Biochemist: What is the target?

Structural biologist: The chemotaxis protein CheX from Oligoflexus, possibly just one domain of it. The site combines a helix near its N-terminus with a strand and neighbouring loops. The binding effects we discuss, like the structures, are computed rather than measured.

Biochemist: The target sequence is: MAIERASLVLESLSALNEAVQDTLETLTYKEALPVDAASIASLRAPYYITTVAVNRPYTGVIRLKIGRDLAIGLVGSMLGSPQPIEEAWVHDGLSELVNTIGGRILAHLVDAYSSFDLGIPETLFVEKEAGPAEGVLIRQIYAVDESSIELELEFKKARAA

The starting design, an 81-residue helical minibinder, is: MTPEEERRLYDELLARLERMVDDYMARSRRGEASEEDLEALVDELDAAPYQMPPAEQAAMYQAVNLLYLRLVEFHREMQRQ

Computed backbone of the complex, before any changes:
């Protein structure tokens, strides 16, 4: 229970780093480098936030935060399209990134005979910071080009407060 | 808050968490720790990053991950007995 949660956090961090690096390389041809959080500030609004629910093997959320200029650049690379990129295409591209990252994370965490279940990603453009989110267990920043992306993994507690 | 005050807050919280982990492990070796004690400890670890200013939260996540590693290894050792 509690120790299983701690083990899940550690395995998820390793899986997240691999999933982000592999996904950015294969879909966008960009390198994503995990950075020491002491060396780079968290993203500040405005940014896109793309969220996908995890329904199995546990209840939770995966979030991607990414600034507008980088998002447009990455989606442009994915599509092979010169700019400008329509907002709907940015949303679709970010959804594909999060779905691919999420699938790779969960595939590392389930055994060969188990399945996982991700919901449908949704993207919002956030202009003002909300208060701090509760329940985030993993928050990792990756350097991409001259900017960064931020990934958060949130898992619901097994017990009610 | 000054950078010096933020460092002090970080150091104090981390030292407290390390003591809680050490105490739990010592009590567990004596058979005096419950599953509820472990759950409370993990809840404290999960909450710790949110006690930091936003710029320090990722660093506290990294420190907490090391404490999780210690707990996981401890429990693996206890299960081998």
């Amino acid at each position: 229970m509690a120790i299983e949660r701690a083990s899940l956090v550690l395995e998820s961090l390793s899986a997240l780093n691999e999933a982000v690096q592999d996904t950015l390389e294969t879909l966008t041809y960009k390198e994503a480098l995990p950075v020491d959080a002491a060396s780079i500030a968290s993203l500040r609004a405005p940014y896109y936030i793309t969220t996908v629910a995890v329904n199995r093997p546990y209840t939770g959320v995966i979030r991607l935060k990414i600034g507008r200029d980088l998002a447009i650049g990455l989606v442009g690379s994915m599509l092979g399209s010169p700019q400008p990129i329509e907002e709907a295409w940015v949303h679709d591209g970010l959804s594909e990134l999060v779905n691919t990252i999420g699938g790779r994370i969960l595939a590392h965490l389930v055994d060969a005979y188990s399945s996982f279940d991700l919901g449908i990603p949704e993207t919002l453009f956030v202009e003002k910071e909300a208060g701090p989110a509760e329940g985030v267990l993993i928050r990792q920043i990756y350097a991409v080009d001259e900017s960064s992306i931020e990934l958060e993994l949130e898992f619901k507690k097994a017990r009610a407060a | 808050m000054t950078p010096e005050e933020e460092r002090r807050l970080y150091d104090e919280l981390l030292a407290r968490l390390e003591r809680m982990v050490d105490d739990y492990m010592a009590r567990s070796r004596r058979g005096e720790a419950s599953e509820e004690d472990l759950e409370a400890l993990v809840d404290e670890l999960d909450a710790a990053p949110y006690q930091m200013p936003p710029a320090e939260q990722a660093a506290m996540y990294q420190a907490v991950n090391l404490l999780y590693l210690r707990l996981v290894e401890f429990h693996r050792e206890m299960q081998r007995q």

The first step changes binder leucine 71 to phenylalanine. What does that do to the predicted strength of the complex?

Structural biologist: Weakens it greatly. Leu71, in helix 3, only grazes target Ile3, and the variant has no reliable pose. Perhaps the rigid ring doesn't fit there. The starting design remains the reference, our best so far.

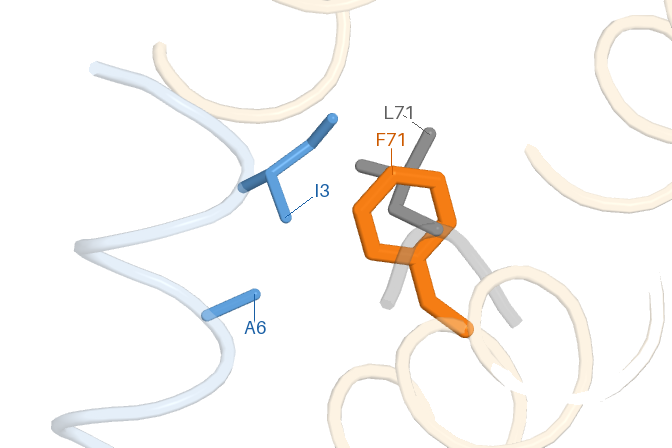
Leucine 71 to phenylalanine beside target Ile3 and Ala6, with the old side chain gray, the new one orange and target residues blue. Dashes in these pictures mark polar contacts in a single prediction; only those that persist from model to model count as bonds in the text.

Biochemist: Tell me whether valine 72 to isoleucine affects binding.

Structural biologist: It seems to: predicted binding weakens sharply. Val72, in helix 3, rests against target Ala6 and Leu10. With isoleucine the binder can't be placed confidently, suggesting little room for another carbon.

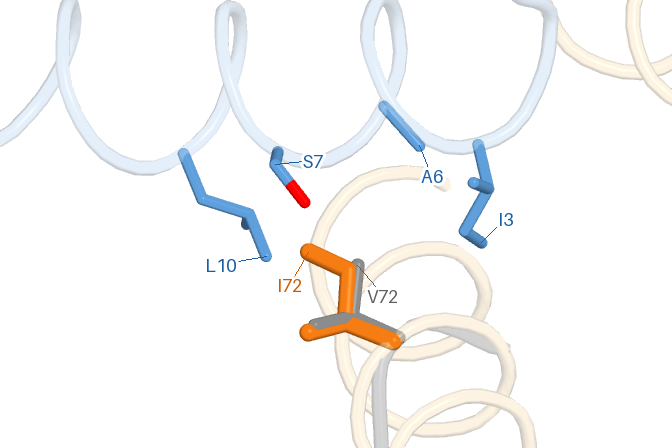
Valine 72 to isoleucine, overlaid on the earlier pose, with target Ile3, Ala6, Ser7 and Leu10.

Biochemist: Does the leucine 38 to glutamine variant hold on as well as the reference?

Structural biologist: No, it is predicted to hold far less well. Leu38, in helix 2, covers target Ala2 and Ile3. A polar amide probably suits that greasy patch poorly, and no dependable pose emerges.

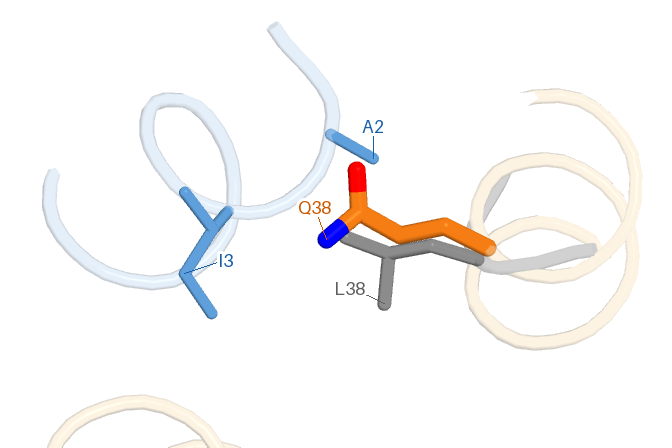
Leucine 38 to glutamine, overlaid on the earlier pose, with target Ala2 and Ile3.

Biochemist: What does binder leucine 13 to tyrosine do to the complex?

Structural biologist: Strengthens it greatly in the prediction, making this the new reference. The contacts don't explain why: neither residue at this helix 1 position touches the target steadily, and binder Gln57 loses its hydrogen bond to target Arg139. Tyrosine might act through the binder's own packing.

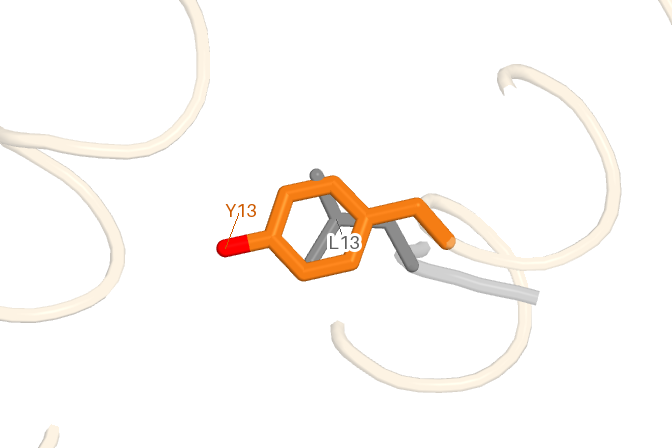
Leucine 13 to tyrosine, with no target residue close enough to draw.

Biochemist: Does glutamate 35 to isoleucine affect binding?

Structural biologist: It seems to: modelled binding falls steeply. Glu35, in helix 2, only brushes target Met1 and Ala2, yet the variant's placement becomes uncertain. An acidic group may suit the target's N-terminus better than a branched hydrocarbon.

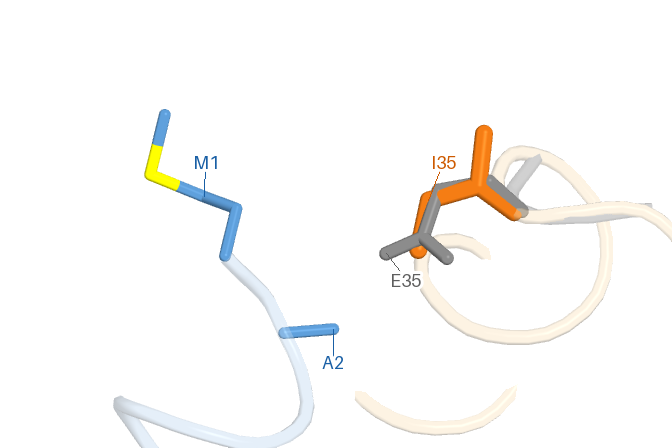
Glutamate 35 to isoleucine, overlaid on the earlier pose, with target Met1 and Ala2.

Biochemist: With alanine 59 to threonine, does the binder hold on as well?

Structural biologist: No, much less well, by prediction. Ala59, in helix 3, skims target Ala37; threonine skims Ala38 too. Elsewhere, binder Asp46 loses its packing against target Leu137, and binder Val72 against target Ser7. The branched side chain may nudge the binder out of position.

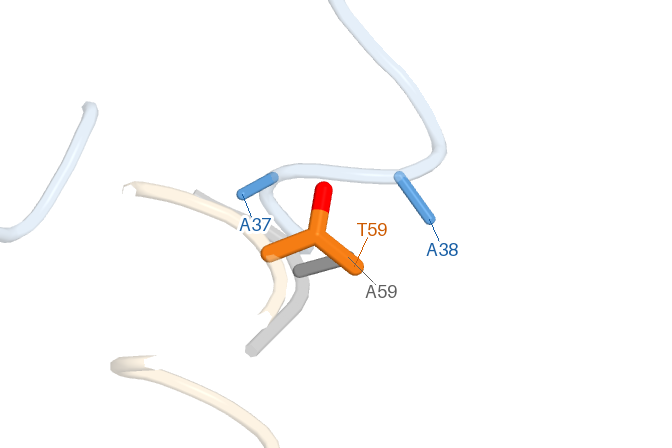
Alanine 59 to threonine, with target Ala37 and Ala38.

Biochemist: The next step combines alanine 59 to leucine, leucine 69 to valine and valine 72 to isoleucine. What happens to the complex?

Structural biologist: It is predicted to weaken greatly, with no trustworthy pose. In the reference, Ala59 borders target Ala37, Leu69 meets target Leu10, and Val72 nestles among target Ile3, Ala6, Ser7 and Leu10. Ile72 was unfavourable alone earlier, so it may be enough here; the other two changes can't be judged separately.

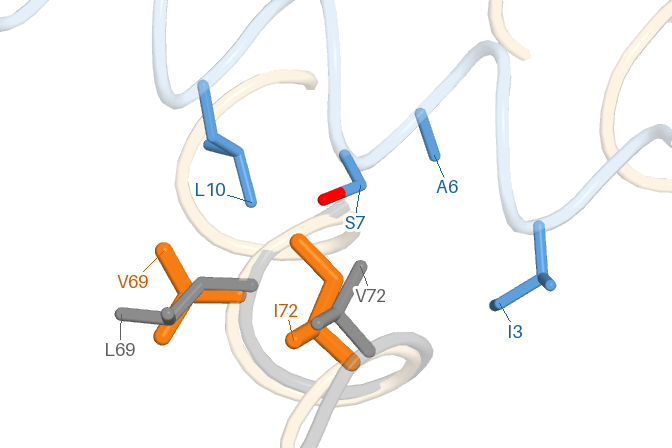
Valine 72 to isoleucine and leucine 69 to valine, overlaid on the earlier pose, with target Ile3, Ala6, Ser7 and Leu10.

Biochemist: Tell me whether tyrosine 61 to glutamine matters.

Structural biologist: It seems to: computed binding is far weaker. Tyr61, in helix 3, hydrogen-bonds to the backbone of target Val136 and lies against Val136, Leu137 and Arg139. Glutamine can hydrogen-bond but lacks the broad ring, which may be why the pose becomes unreliable.

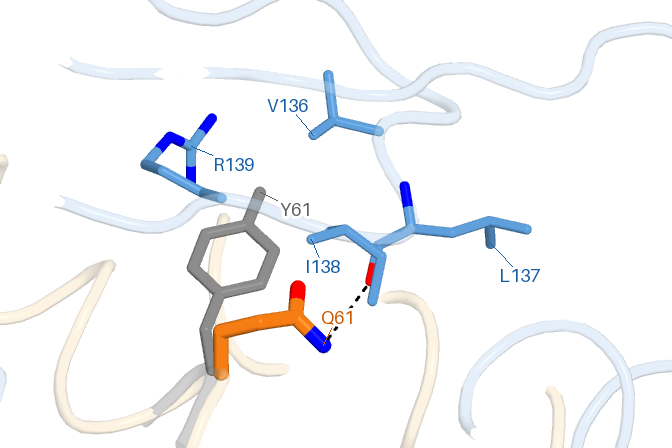
Tyrosine 61 to glutamine, with target Val136, Leu137, Ile138 and Arg139.

Biochemist: Does the glutamine 62 to asparagine variant hold on as well?

Structural biologist: No, its predicted hold is much poorer. Gln62, in helix 3, hydrogen-bonds to the backbone of target Val35 and Ala37 and leans on Asp36 and Ala37. The variant has no convincing placement; one carbon shorter, its amide presumably can't reach.

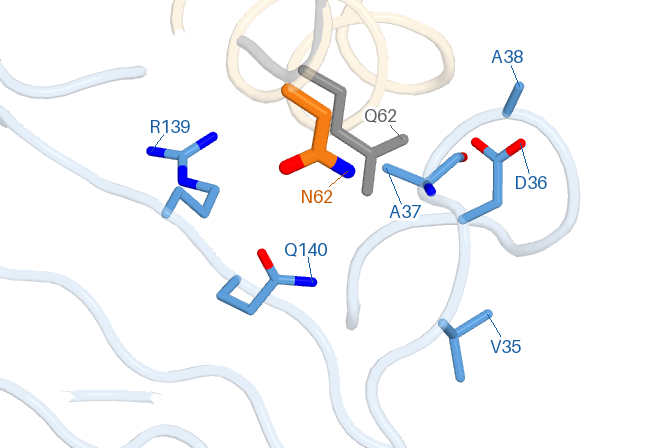
Glutamine 62 to asparagine, with target Val35, Asp36, Ala37, Ala38, Arg139 and Gln140.

Biochemist: What does alanine 58 to leucine do to the strength of the complex?

Structural biologist: Raises it greatly in the model, so this becomes the reference. From helix 3, Ala58 contacts only target Ala37, whereas leucine also reaches Arg139 and Ile141, apparently filling spare room with nonpolar surface. Binder Tyr61 adds packing against target Ile138, and binder Gln62 a hydrogen bond to target Gln140.

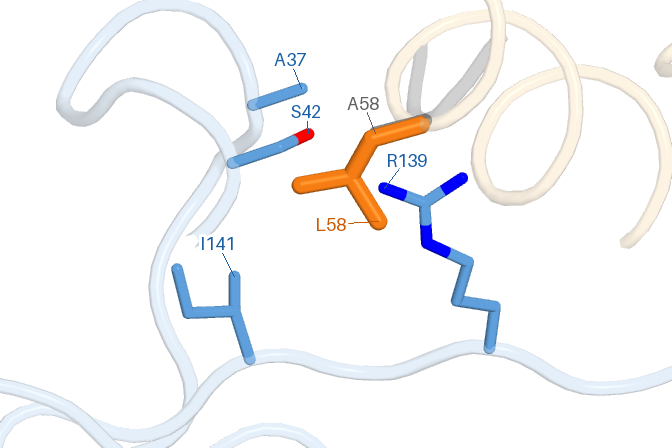
Alanine 58 to leucine, with target Ala37, Ser42, Arg139 and Ile141.

Biochemist: Do tyrosine 61 to asparagine, leucine 71 to isoleucine and arginine 76 to glutamate together affect binding?

Structural biologist: They seem to: predicted binding drops heavily. Asn61 makes a backbone hydrogen bond to target Arg139 but gives up tyrosine's bond to Val136 and its packing along the strand. Position 71 still grazes target Ile3, and 76 still has no steady contact. Binder Glu39 gains a salt bridge to target Arg5, but binder Leu38, Asp46 and Tyr50 lose packing against target Ile3, Leu137 and Pro132, respectively. Given the glutamine result, I suspect the missing ring, though this step doesn't isolate it.

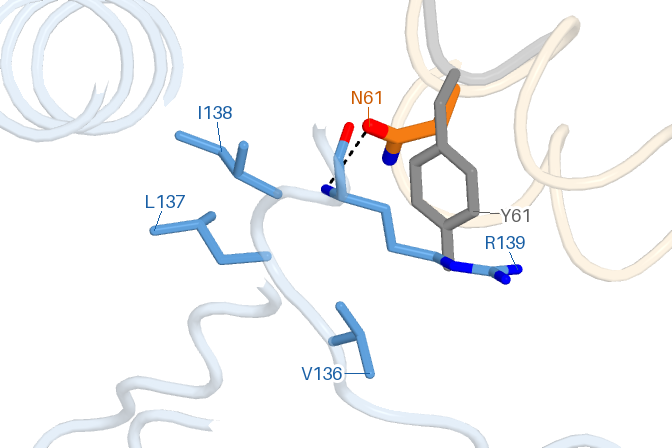
Tyrosine 61 to asparagine, with target Val136, Leu137, Ile138 and Arg139.

Biochemist: Does the glutamate 35 to methionine variant keep its hold?

Structural biologist: No, it is expected to hold far less well, and its pose is in doubt. In the current reference, Glu35 hydrogen-bonds to the backbone of target Ala2. Both branched isoleucine and flexible methionine fare poorly, which points to the lost carboxylate more than to shape.

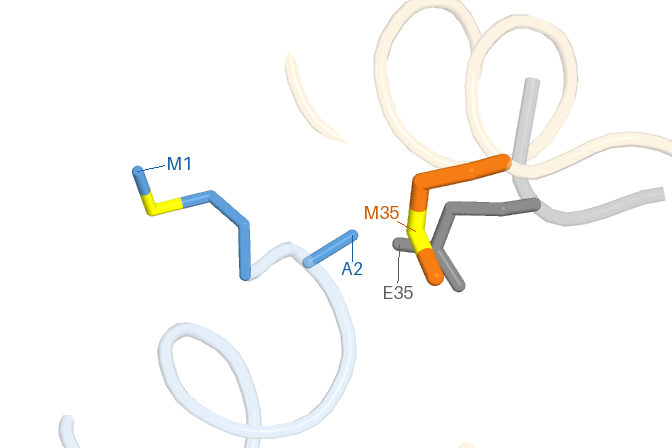
Glutamate 35 to methionine, with target Met1 and Ala2.

Biochemist: What does arginine 76 to histidine do to the complex?

Structural biologist: Nothing notable in the prediction, so the reference stays. Neither side chain, late in helix 3, makes a lasting contact with the target.

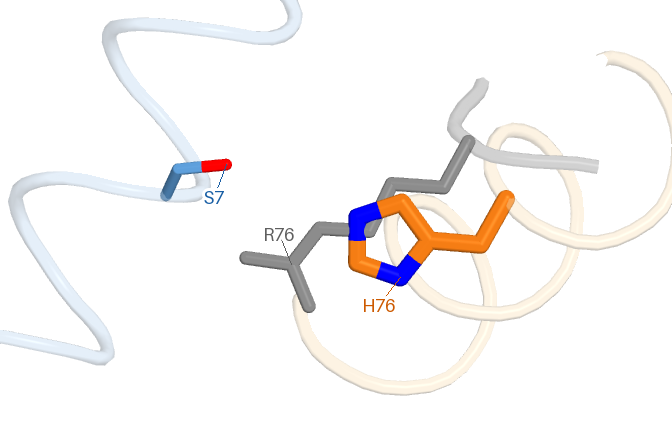
Arginine 76 to histidine, with target Ser7.

Biochemist: Tell me whether glutamate 18 to glutamine, aspartate 46 to glutamate and leucine 71 to isoleucine together affect binding.

Structural biologist: They seem to: predicted binding improves, and all three enter the reference. Position 18, in helix 1, has no steady contact either way, and Ile71 grazes target Ile3 as leucine does. Glu46, in helix 2, keeps the salt bridge to target Arg5 and the packing against Leu137. Binder Val42 gains contact with target Arg5, while binder Val72 loses target Ser7. Glutamate's extra reach might help, but no single change can take the credit.

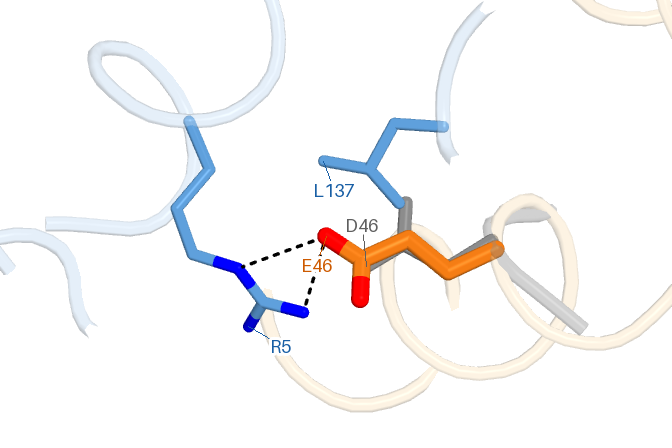
Aspartate 46 to glutamate, with target Arg5 and Leu137.

Biochemist: Does the alanine 55 to glycine variant hold on as well?

Structural biologist: Yes, about as well, by prediction, and the reference is unchanged. Neither residue at this helix 3 position engages the target consistently, so the methyl group seems dispensable.

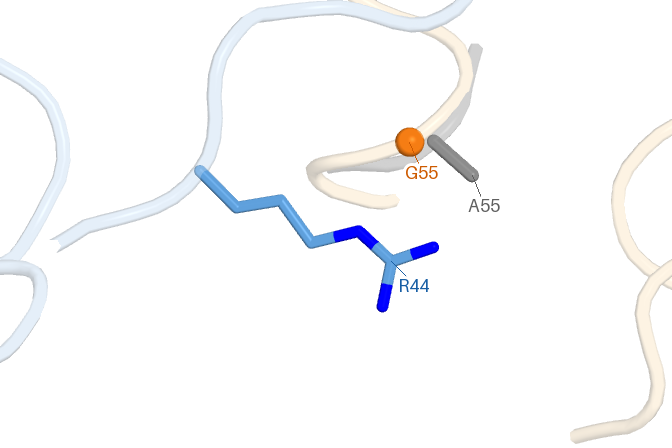
Alanine 55 to glycine, with target Arg44.

Biochemist: Which design is best overall?

Structural biologist: The one carrying Tyr13, Gln18, Glu46, Leu58 and Ile71. It is predicted to bind far better than the start, with a confidently modelled interface. Its sequence is: MTPEEERRLYDEYLARLQRMVDDYMARSRRGEASEEDLEALVDELEAAPYQMPPAEQLAMYQAVNLLYLRIVEFHREMQRQ

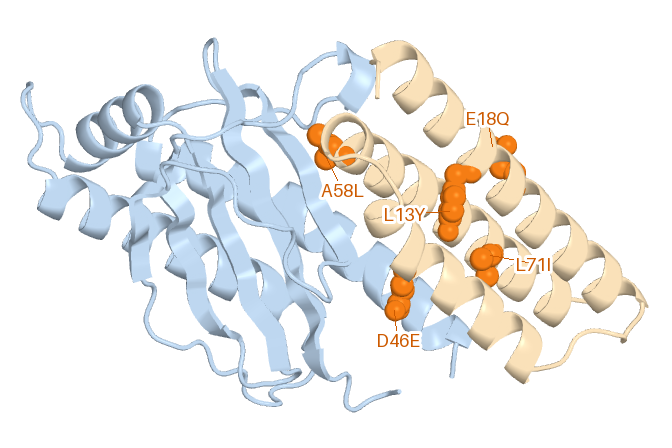
The final complex, with the target pale blue, the binder pale orange and side chains that differ from the start as orange spheres.

Biochemist: So what does this target want from a binder?

Structural biologist: Against the target's N-terminal helix, the predictions favour closely fitting nonpolar side chains: binder Leu38 over target Ala2 and Ile3, and binder Val72 against target Ala6 and Leu10. Binder Tyr68 and Leu69 extend that patch. Acidic groups complete it, with binder Glu35 at the backbone of target Ala2, and binder Asp43 and Glu46 pairing with target Arg5.

Along the strand and loops, they favour leucine at binder 58, tyrosine at 61 for both packing and a backbone hydrogen bond, and glutamine's reach at 62. Binder Tyr50, never varied, hydrogen-bonds to the backbone of target Ala133, Gly135 and Val136. Away from the interface, tyrosine is favoured at binder 13.

They argue against phenylalanine at binder 71, isoleucine at 72, threonine at 59, a polar amide at 38, hydrophobic replacements at 35, losing the ring at 61 and shortening the side chain at 62.